# Fitting a nanobody to ribosomal silencing factor RsfS

The surface this nanobody covers on RsfS, a ribosomal silencing factor from Pseudomonadota, is made of strands, loops and helices. Aromatic and aliphatic side chains lie there alongside several acidic ones.

Target sequence: MNTEQLLILVEKVLDEKKAKDIKILDVRHLSSITDFMIVASGNTDRQVNALTQHVIQQAKIHGHQPLGEEGSQVGEWALVDLGDIIVHVMQPRIRDFYQLEKLWNDMDKETLFQSAAG

Starting nanobody: QLQLQESGPGLVKPSETLSLTCTVSGGIRLSSAFVWSWIRQPPGKGLEWIGHIIIFLSTNYNPSLKNRVTISVDTSKNQFSLKLSSVTAADTAVYYCARPGPGGGRIDSRGQGTLVTVSS

Predicted starting complex, target first:
């Protein structure tokens, strides 16, 4: 599975499981180590854990073993490292604390990845 | 396991620049987390937040230090750094690097700390 296919899979998994505020950040111009960061929210510790585990499960089913995973069992802020894609699932209060929405509003349009219109 | 280790000179002369590096290890890439922070504890005082970097995106600094602080990242070396310019004796402290994000919601996933003394 190439990076573009993996991006589509991860976004689909998050959306199907009712993740909120999915943002895709194209960081290829900022980093040589990873290509995309995906940020999504779950409202509860259980939802954050469930979202994270579904991403891991679907990646494995499609032959893409995660490089690492942290934080899913506590469910405040979890990550899955898929190599070219890093997935963050966090409760909305974490996004609010770091003012991430304000940051994304200030970003260059080339850094923000636009999802295909559904 | 995430491991954070501060390094740099333990003694800095007044008016010079304090420079520290945090090396991130334990199989965790620096790019895999959003937030990396520097904090310090002056002798006999509580912890003071210096600033953080939201990786690839922004830096935020304590307003009281803003004009003297730079935080930067070297993803190829899995390191992030602190520079504090124009130091005085008031900048003597134990300095810690930290990750307040992923890893089970831990508030103080931080290194062991390094004492930096500002002395003429």

Every structure and binding outcome here is computed rather than measured. Residues are numbered sequentially along each chain, and CDR1, CDR2 and CDR3 are the nanobody's binding loops. Each candidate mutates the baseline, the best nanobody so far, and is compared with it.

## G104I

Gly104 in CDR3 only grazes target Val74. What happens when it becomes a bulky isoleucine?

Prediction: The candidate scores below the baseline and is dropped. The model cannot place it reliably, so no contacts explain the result. The loop may need glycine's flexibility.

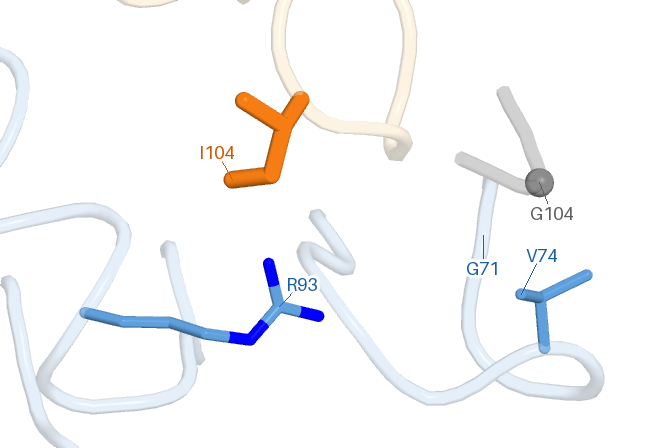
G104I overlaid on the baseline pose, with the old residue gray, the new one orange, and target Gly71, Val74 and Arg93 blue. Throughout, dashed lines are the polar contacts of just the one model drawn; the discussion ignores those that don't recur across predictions.

## S32A + I55V

Ser32 in CDR1 makes a backbone hydrogen bond to target His88, and Ile55 in CDR2 brushes target Met37. What does trimming both do?

Prediction: The calculation favors the pair, which becomes the baseline. Ala32 keeps the hydrogen bond and also packs against target Asp81 and Ile86, while Val55 stays marginal. Binder Ile28 gains target Leu79, though binder Arg29 loses its bond to target Ile33. A snug methyl group at 32 is a plausible cause, but neither mutation is tested alone.

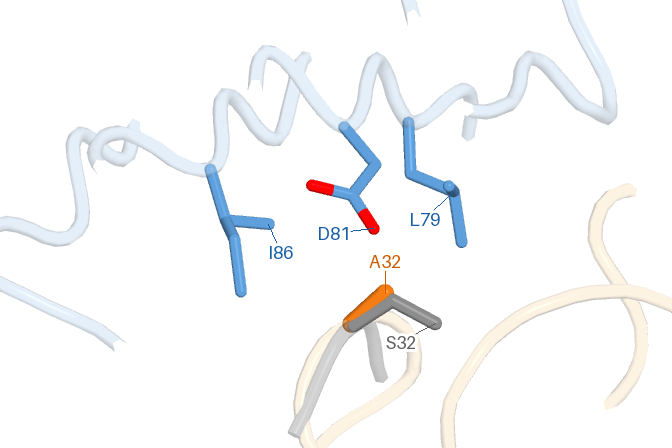
S32A beside target Leu79, Asp81 and Ile86.

## F34G

Phe34 in CDR1 rests against target Met37, Trp77 and His88. How does the nanobody fare with glycine here?

Prediction: Predicted binding is greatly reduced, and Phe34 stays. Gly34 hardly reaches Trp77 and His88, and the pose shifts. New contacts elsewhere apparently cannot replace a ring that fills the space among these large side chains.

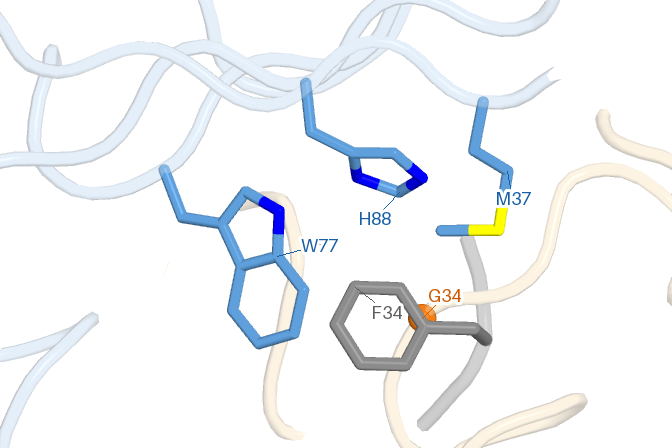
F34G with target Met37, Trp77 and His88.

## F56V + P102F

Phe56 in CDR2 covers target Val27, Leu30, Ser31, Thr34 and Met37, while Pro102 in CDR3 skims target Glu76 and Trp77. What if one loop loses a phenylalanine and the other gains one?

Prediction: The exchange is predicted to impair binding and is not kept. Val56 retains only target Ser31 and Met37, while Phe102 packs against Glu76, Trp77 and Ile94. The hydrophobic coverage lost at 56 probably outweighs that gain.

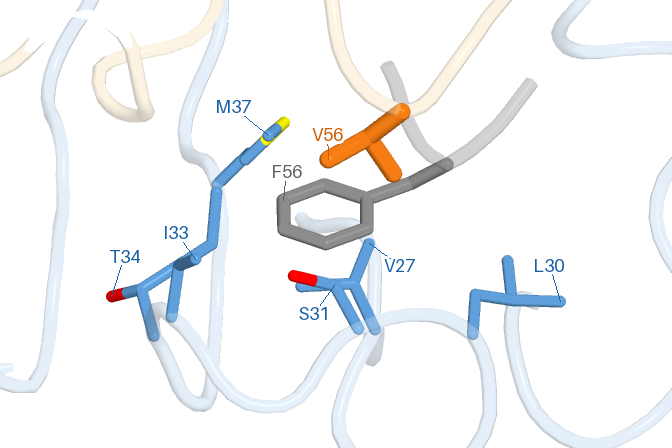
F56V with target Val27, Leu30, Ser31, Thr34 and Met37.

## F34V + S58A

Phe34 contacts target Met37, Trp77 and His88, and Ser58 in CDR2 lies against target Leu103. What follows from smaller, nonpolar residues at both?

Prediction: This candidate scores far below the baseline and is discarded. No dependable pose emerges. Valine may be too short to stand in for the ring, although S58A could contribute.

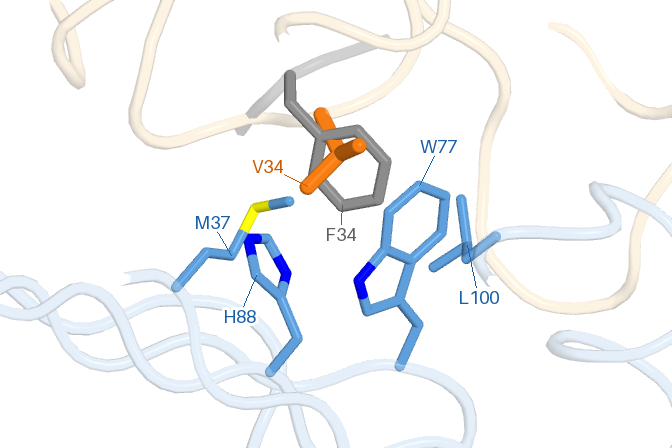
F34V with target Met37, Trp77, His88 and Leu100.

## S31A + R106E

Binder Ser31 in CDR1 lightly touches target Ile33, Thr34 and Ile86, while Arg106 in CDR3 has no lasting contact. What comes of removing a hydroxyl and reversing a charge?

Prediction: Predicted binding is improved, and both mutations join the baseline. Ala31 remains in light contact, Glu106 has no steady partner, and binder Arg29 regains its hydrogen bond to the backbone of target Ile33. CDR1 may sit better, but the two mutations' effects cannot be separated.

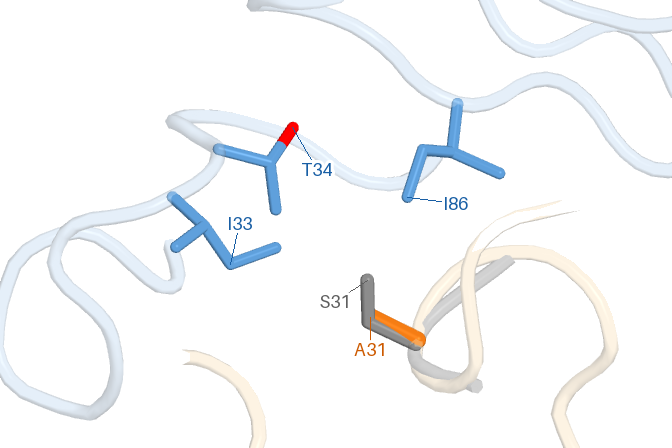
S31A near target Ile33, Thr34 and Ile86.

## F34G

In this baseline, Phe34 touches target Leu100 as well as Met37, Trp77 and His88. What does glycine do in this setting?

Prediction: By the model, the candidate is less likely to bind, so the baseline holds. Gly34 only skims target Trp77, Leu79 and His88, and binder Leu57 trades target Leu103 for Met37. The missing ring again seems to leave a gap.

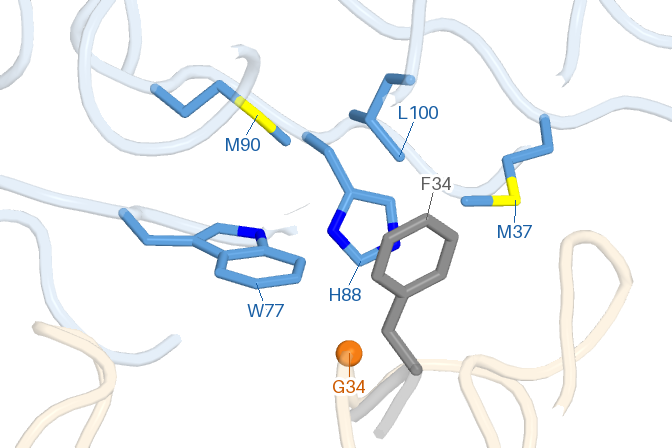
F34G amid target Met37, Trp77, His88, Met90 and Leu100.

## L30I + F34G

Binder Leu30 in CDR1 has no steady target contact, while Phe34 meets target Met37, Trp77, His88 and Leu100. What if isoleucine at 30 accompanies glycine at 34?

Prediction: The calculation strongly disfavors the pair, and neither is kept. Ile30 finds no partner, and Gly34 again makes only faint contact. The drop exceeds that of F34G alone on this baseline, so L30I may add a cost that the contacts do not explain.

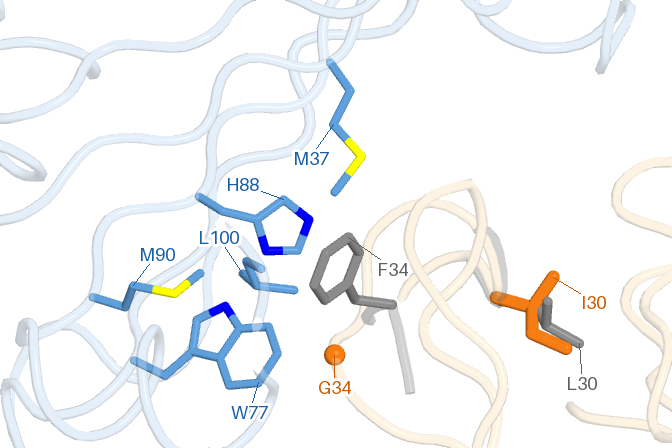
L30I + F34G with target Met37, Trp77, His88, Met90 and Leu100.

## S58R + R99E

Ser58 sits against target Leu103, and Arg99 in CDR3 forms a salt bridge with target Glu70. How does adding one charge and reversing another play out?

Prediction: Predicted binding is sharply reduced, leaving the baseline in place. Arg58 keeps Leu103 and forms a salt bridge with target Asp106, but Glu99 puts a negative charge beside Glu70. Turning that attraction into repulsion likely costs more than the new bridge returns.

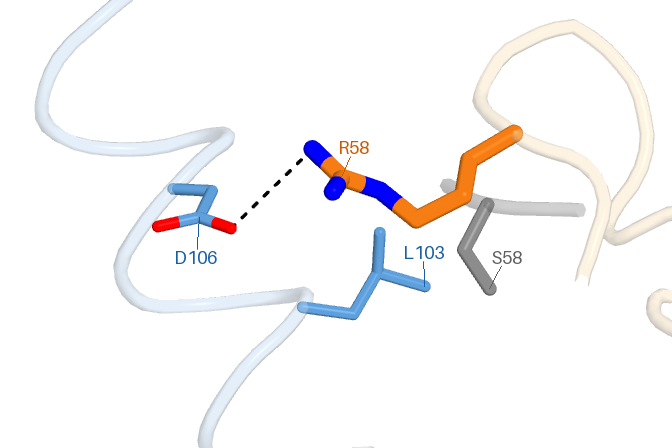
S58R with target Leu103 and Asp106.

## V35I + I54K

Val35 in CDR1 contacts target Trp77 and Tyr98, and Ile54 in CDR2 also meets Tyr98. What do longer side chains do here?

Prediction: The candidate scores below the baseline and is set aside. Ile35 keeps the same partners, while Lys54 hydrogen-bonds to the backbone of Tyr98 and reaches target Leu100 and Leu103. These added contacts do not explain the loss. One possibility is the cost of placing a charge among hydrophobic residues.

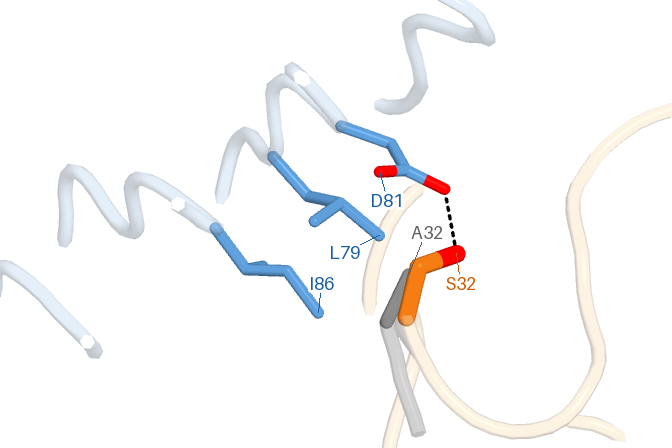
A32S beside target Leu79, Asp81 and Ile86, belonging to the candidate described next.

## A32S + F56G

This candidate is made just before V35I + I54K, from the same baseline. Ala32 packs against target Asp81 and Ile86 and bonds through its backbone to His88. Phe56 spans target Val27, Leu30, Ser31, Thr34 and Met37. What results from serine and glycine in their places?

Prediction: The pair is predicted to impair binding severely and is dropped. The model finds no reliable placement. Losing the ring is a likely cause, though A32S may share the cost.

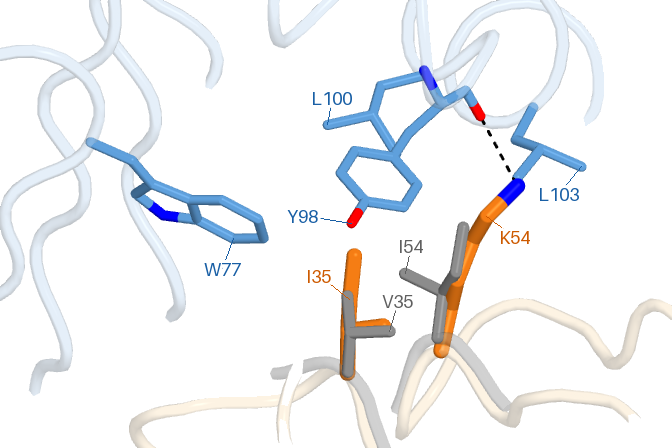
The preceding section's V35I + I54K with target Trp77, Tyr98, Leu100 and Leu103.

## L30F + A31V

Binder Leu30 lacks a steady partner, and Ala31 grazes target Ile33 and Ile86. What happens when both grow?

Prediction: Predicted binding is essentially unchanged, and the baseline stays. Phe30 makes no lasting contact, while Val31 presses more closely on Ile33 and Ile86. Binder Asp108 also comes near the like-charged target Glu70, which may offset the extra packing.

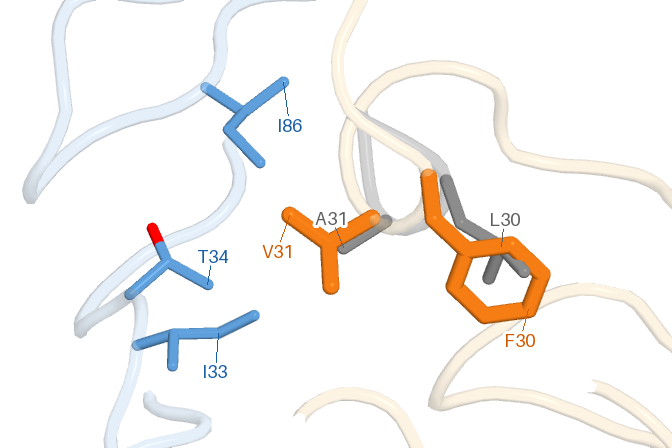
L30F + A31V with target Ile33, Thr34 and Ile86.

## A33G

Ala33 in CDR1 makes glancing contact with target Trp77, Leu79 and His88. What does removing its methyl group do?

Prediction: The candidate scores above the baseline and replaces it. Gly33 has no steady target contact, so contacts do not explain the gain. Glycine may let the backbone relax between binder Ala32 and Phe34.

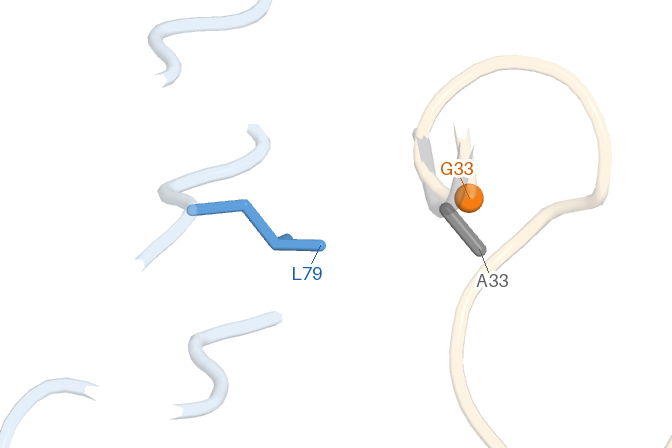
A33G near target Leu79.

## F56Y + L57D

Phe56 covers target Val27, Leu30, Ser31, Thr34 and Met37. Its neighbor Leu57 lies against target Leu25, Leu103, Trp104 and Met107. How do more polar replacements fare?

Prediction: By the model, this candidate is much less likely to bind, and it is discarded. Tyr56 preserves the ring's contacts and adds a hydrogen bond to target Ser31. Asp57 loses leucine's partners and merely brushes target Leu100. A short acid is poorly suited to that hydrophobic patch, making L57D the likelier cause.

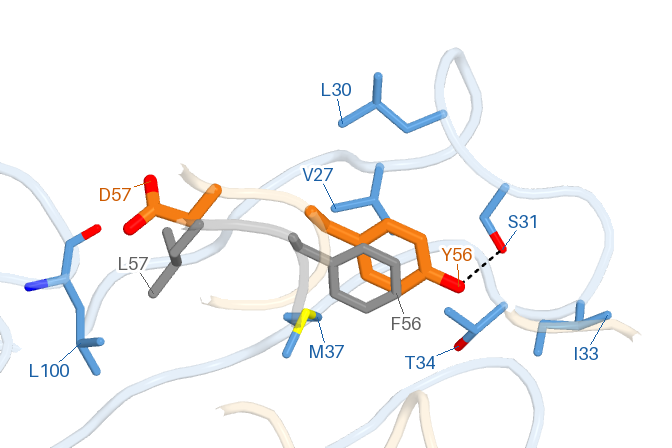
F56Y + L57D with target Val27, Leu30, Ser31, Thr34, Met37 and Leu100.

## A31F + G105I

Ala31 skims target Ile33 and Ile86, and Gly105 in CDR3 just reaches target Phe97. What do large hydrophobic residues bring?

Prediction: The pair scores far below the baseline and is not retained. Phe31 packs against target Ser31, Ile33 and Thr34, and Ile105 against Phe97. However, binder Phe34 loses target Met90, and the binder's framework Thr75 loses target Ile33. The added bulk may disturb the existing fit.

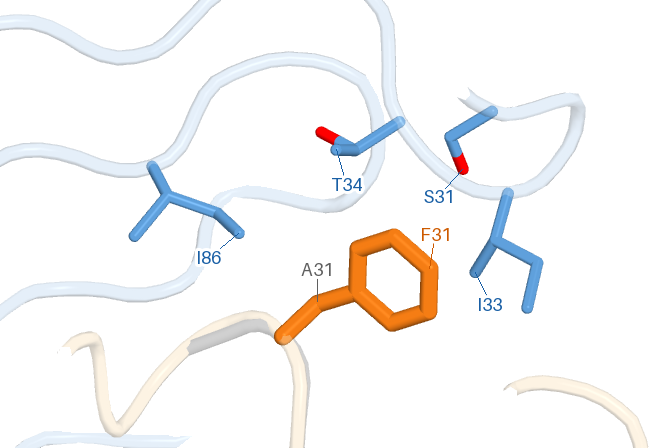
A31F with target Ser31, Ile33, Thr34 and Ile86.

## P100I

Pro100 in CDR3 lightly touches target Tyr98. What if isoleucine replaces its rigid ring?

Prediction: The candidate scores about level with the baseline, which is kept. Ile100 still only grazes Tyr98, but the pose shifts. Binder Phe34 gains target Glu70 and Leu79, while Ala32 loses target Ile86 and its bond to His88. Gains and losses may roughly cancel.

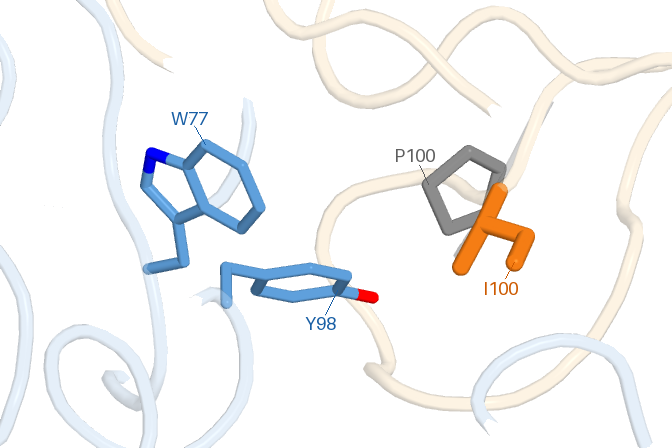
P100I near target Trp77 and Tyr98.

## G101P

Gly101 in CDR3 has no persistent target contact. What does stiffening the loop with proline do?

Prediction: The calculation disfavors the mutation, so glycine stays. Pro101 has no steady partner either, yet the pose shifts and Ala32 loses target Ile86 and the His88 bond. P100I causes similar losses without a penalty, so the cost may instead come from restricting the backbone.

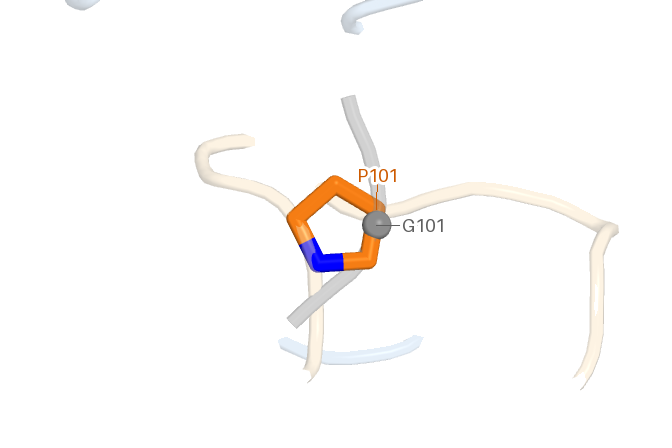
G101P with the baseline laid onto the new pose and no target residue near enough to draw.

## F56G

Phe56 lies across target Val27, Leu30, Ser31, Thr34 and Met37. What happens when removing this side chain is the only change?

Prediction: Predicted binding is greatly reduced, and Phe56 stays. The model cannot settle on a pose. This mutation alone suffices for a large loss, probably because the ring anchors CDR2 on a broad, largely nonpolar patch.

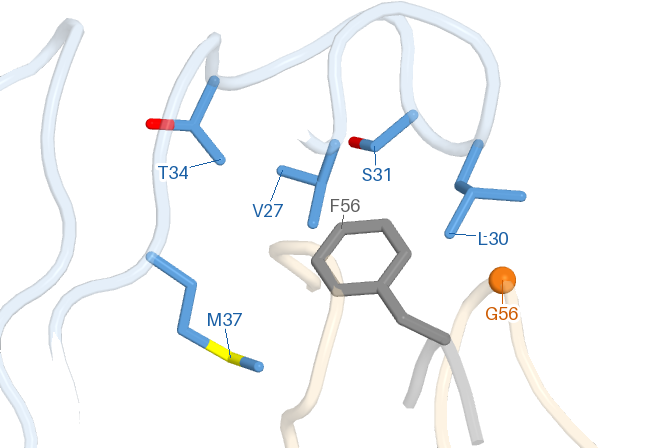
F56G with target Val27, Leu30, Ser31, Thr34 and Met37.

## A31S + A32S

Ala31 brushes target Ile33 and Ile86, while Ala32 contacts target Asp81 and Ile86 and bonds to His88. What does restoring both starting serines do?

Prediction: The reversal is predicted to impair binding strongly, so the alanines remain. Ser32 keeps the packing but loses the backbone bond to His88, and binder Arg29 loses its bond to target Ile33. Since Ser32 makes the His88 bond in the starting design, the hydroxyls' effect probably depends on the surrounding loop.

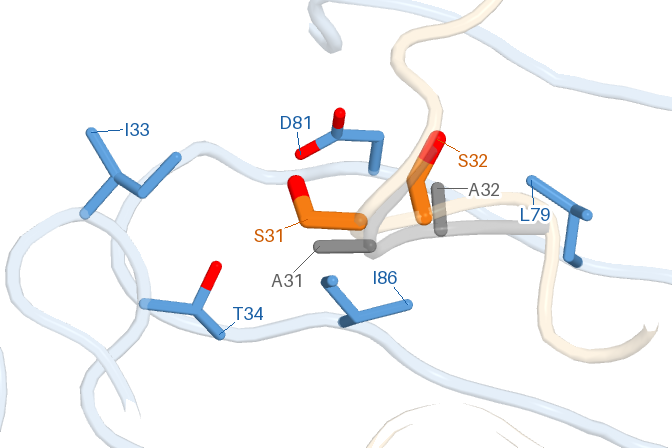
A31S + A32S with target Ile33, Thr34, Leu79, Asp81 and Ile86.

## The final design and what RsfS asks of a binder

The best design carries S31A + S32A + A33G + I55V + R106E. It scores far above the start, and its interface is predicted with confidence.

Final sequence: QLQLQESGPGLVKPSETLSLTCTVSGGIRLAAGFVWSWIRQPPGKGLEWIGHIIVFLSTNYNPSLKNRVTISVDTSKNQFSLKLSSVTAADTAVYYCARPGPGGGEIDSRGQGTLVTVSS

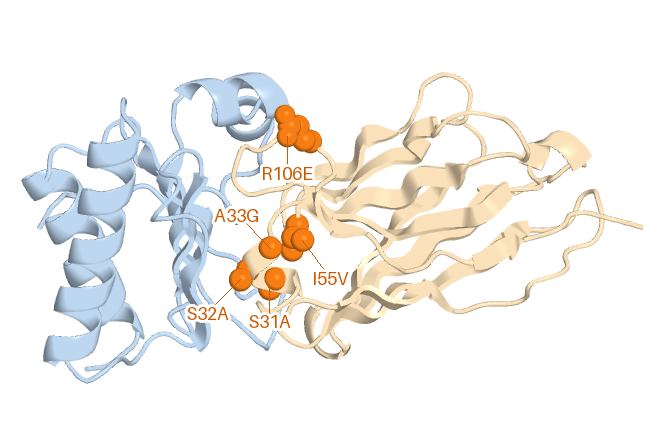
The final complex, with the target pale blue, the nanobody pale orange and the side chains changed from the start as orange spheres.

The predictions favor two aromatic anchors. Binder Phe34 fits among target Met37, Trp77, His88, Met90 and Leu100, and binder Phe56 covers target Val27, Leu30, Ser31, Thr34 and Met37. Aliphatic side chains appear to support them, with binder Leu57 against target Leu25, Leu103, Trp104 and Met107, and binder Val35 and Ile54 against target Tyr98.

In the favored models, positive charges meet the target's acids, with binder Arg29 paired to Asp81 and binder Arg99 to Glu70. Small residues suit binder positions 31 to 33, where Ala-Ala-Gly accompanies hydrogen bonds from CDR1 to target Ile33 and His88.

The calculations argue against shrinking either anchor or replacing binder Gly101 with proline or Gly104 with isoleucine. Less certainly, because these mutations come in pairs, they disfavor acids at binder positions 57 and 99, lysine at 54 and phenylalanine at 31. Extra contacts alone do not ensure better predicted binding, so preserve the anchors and charge pairs first.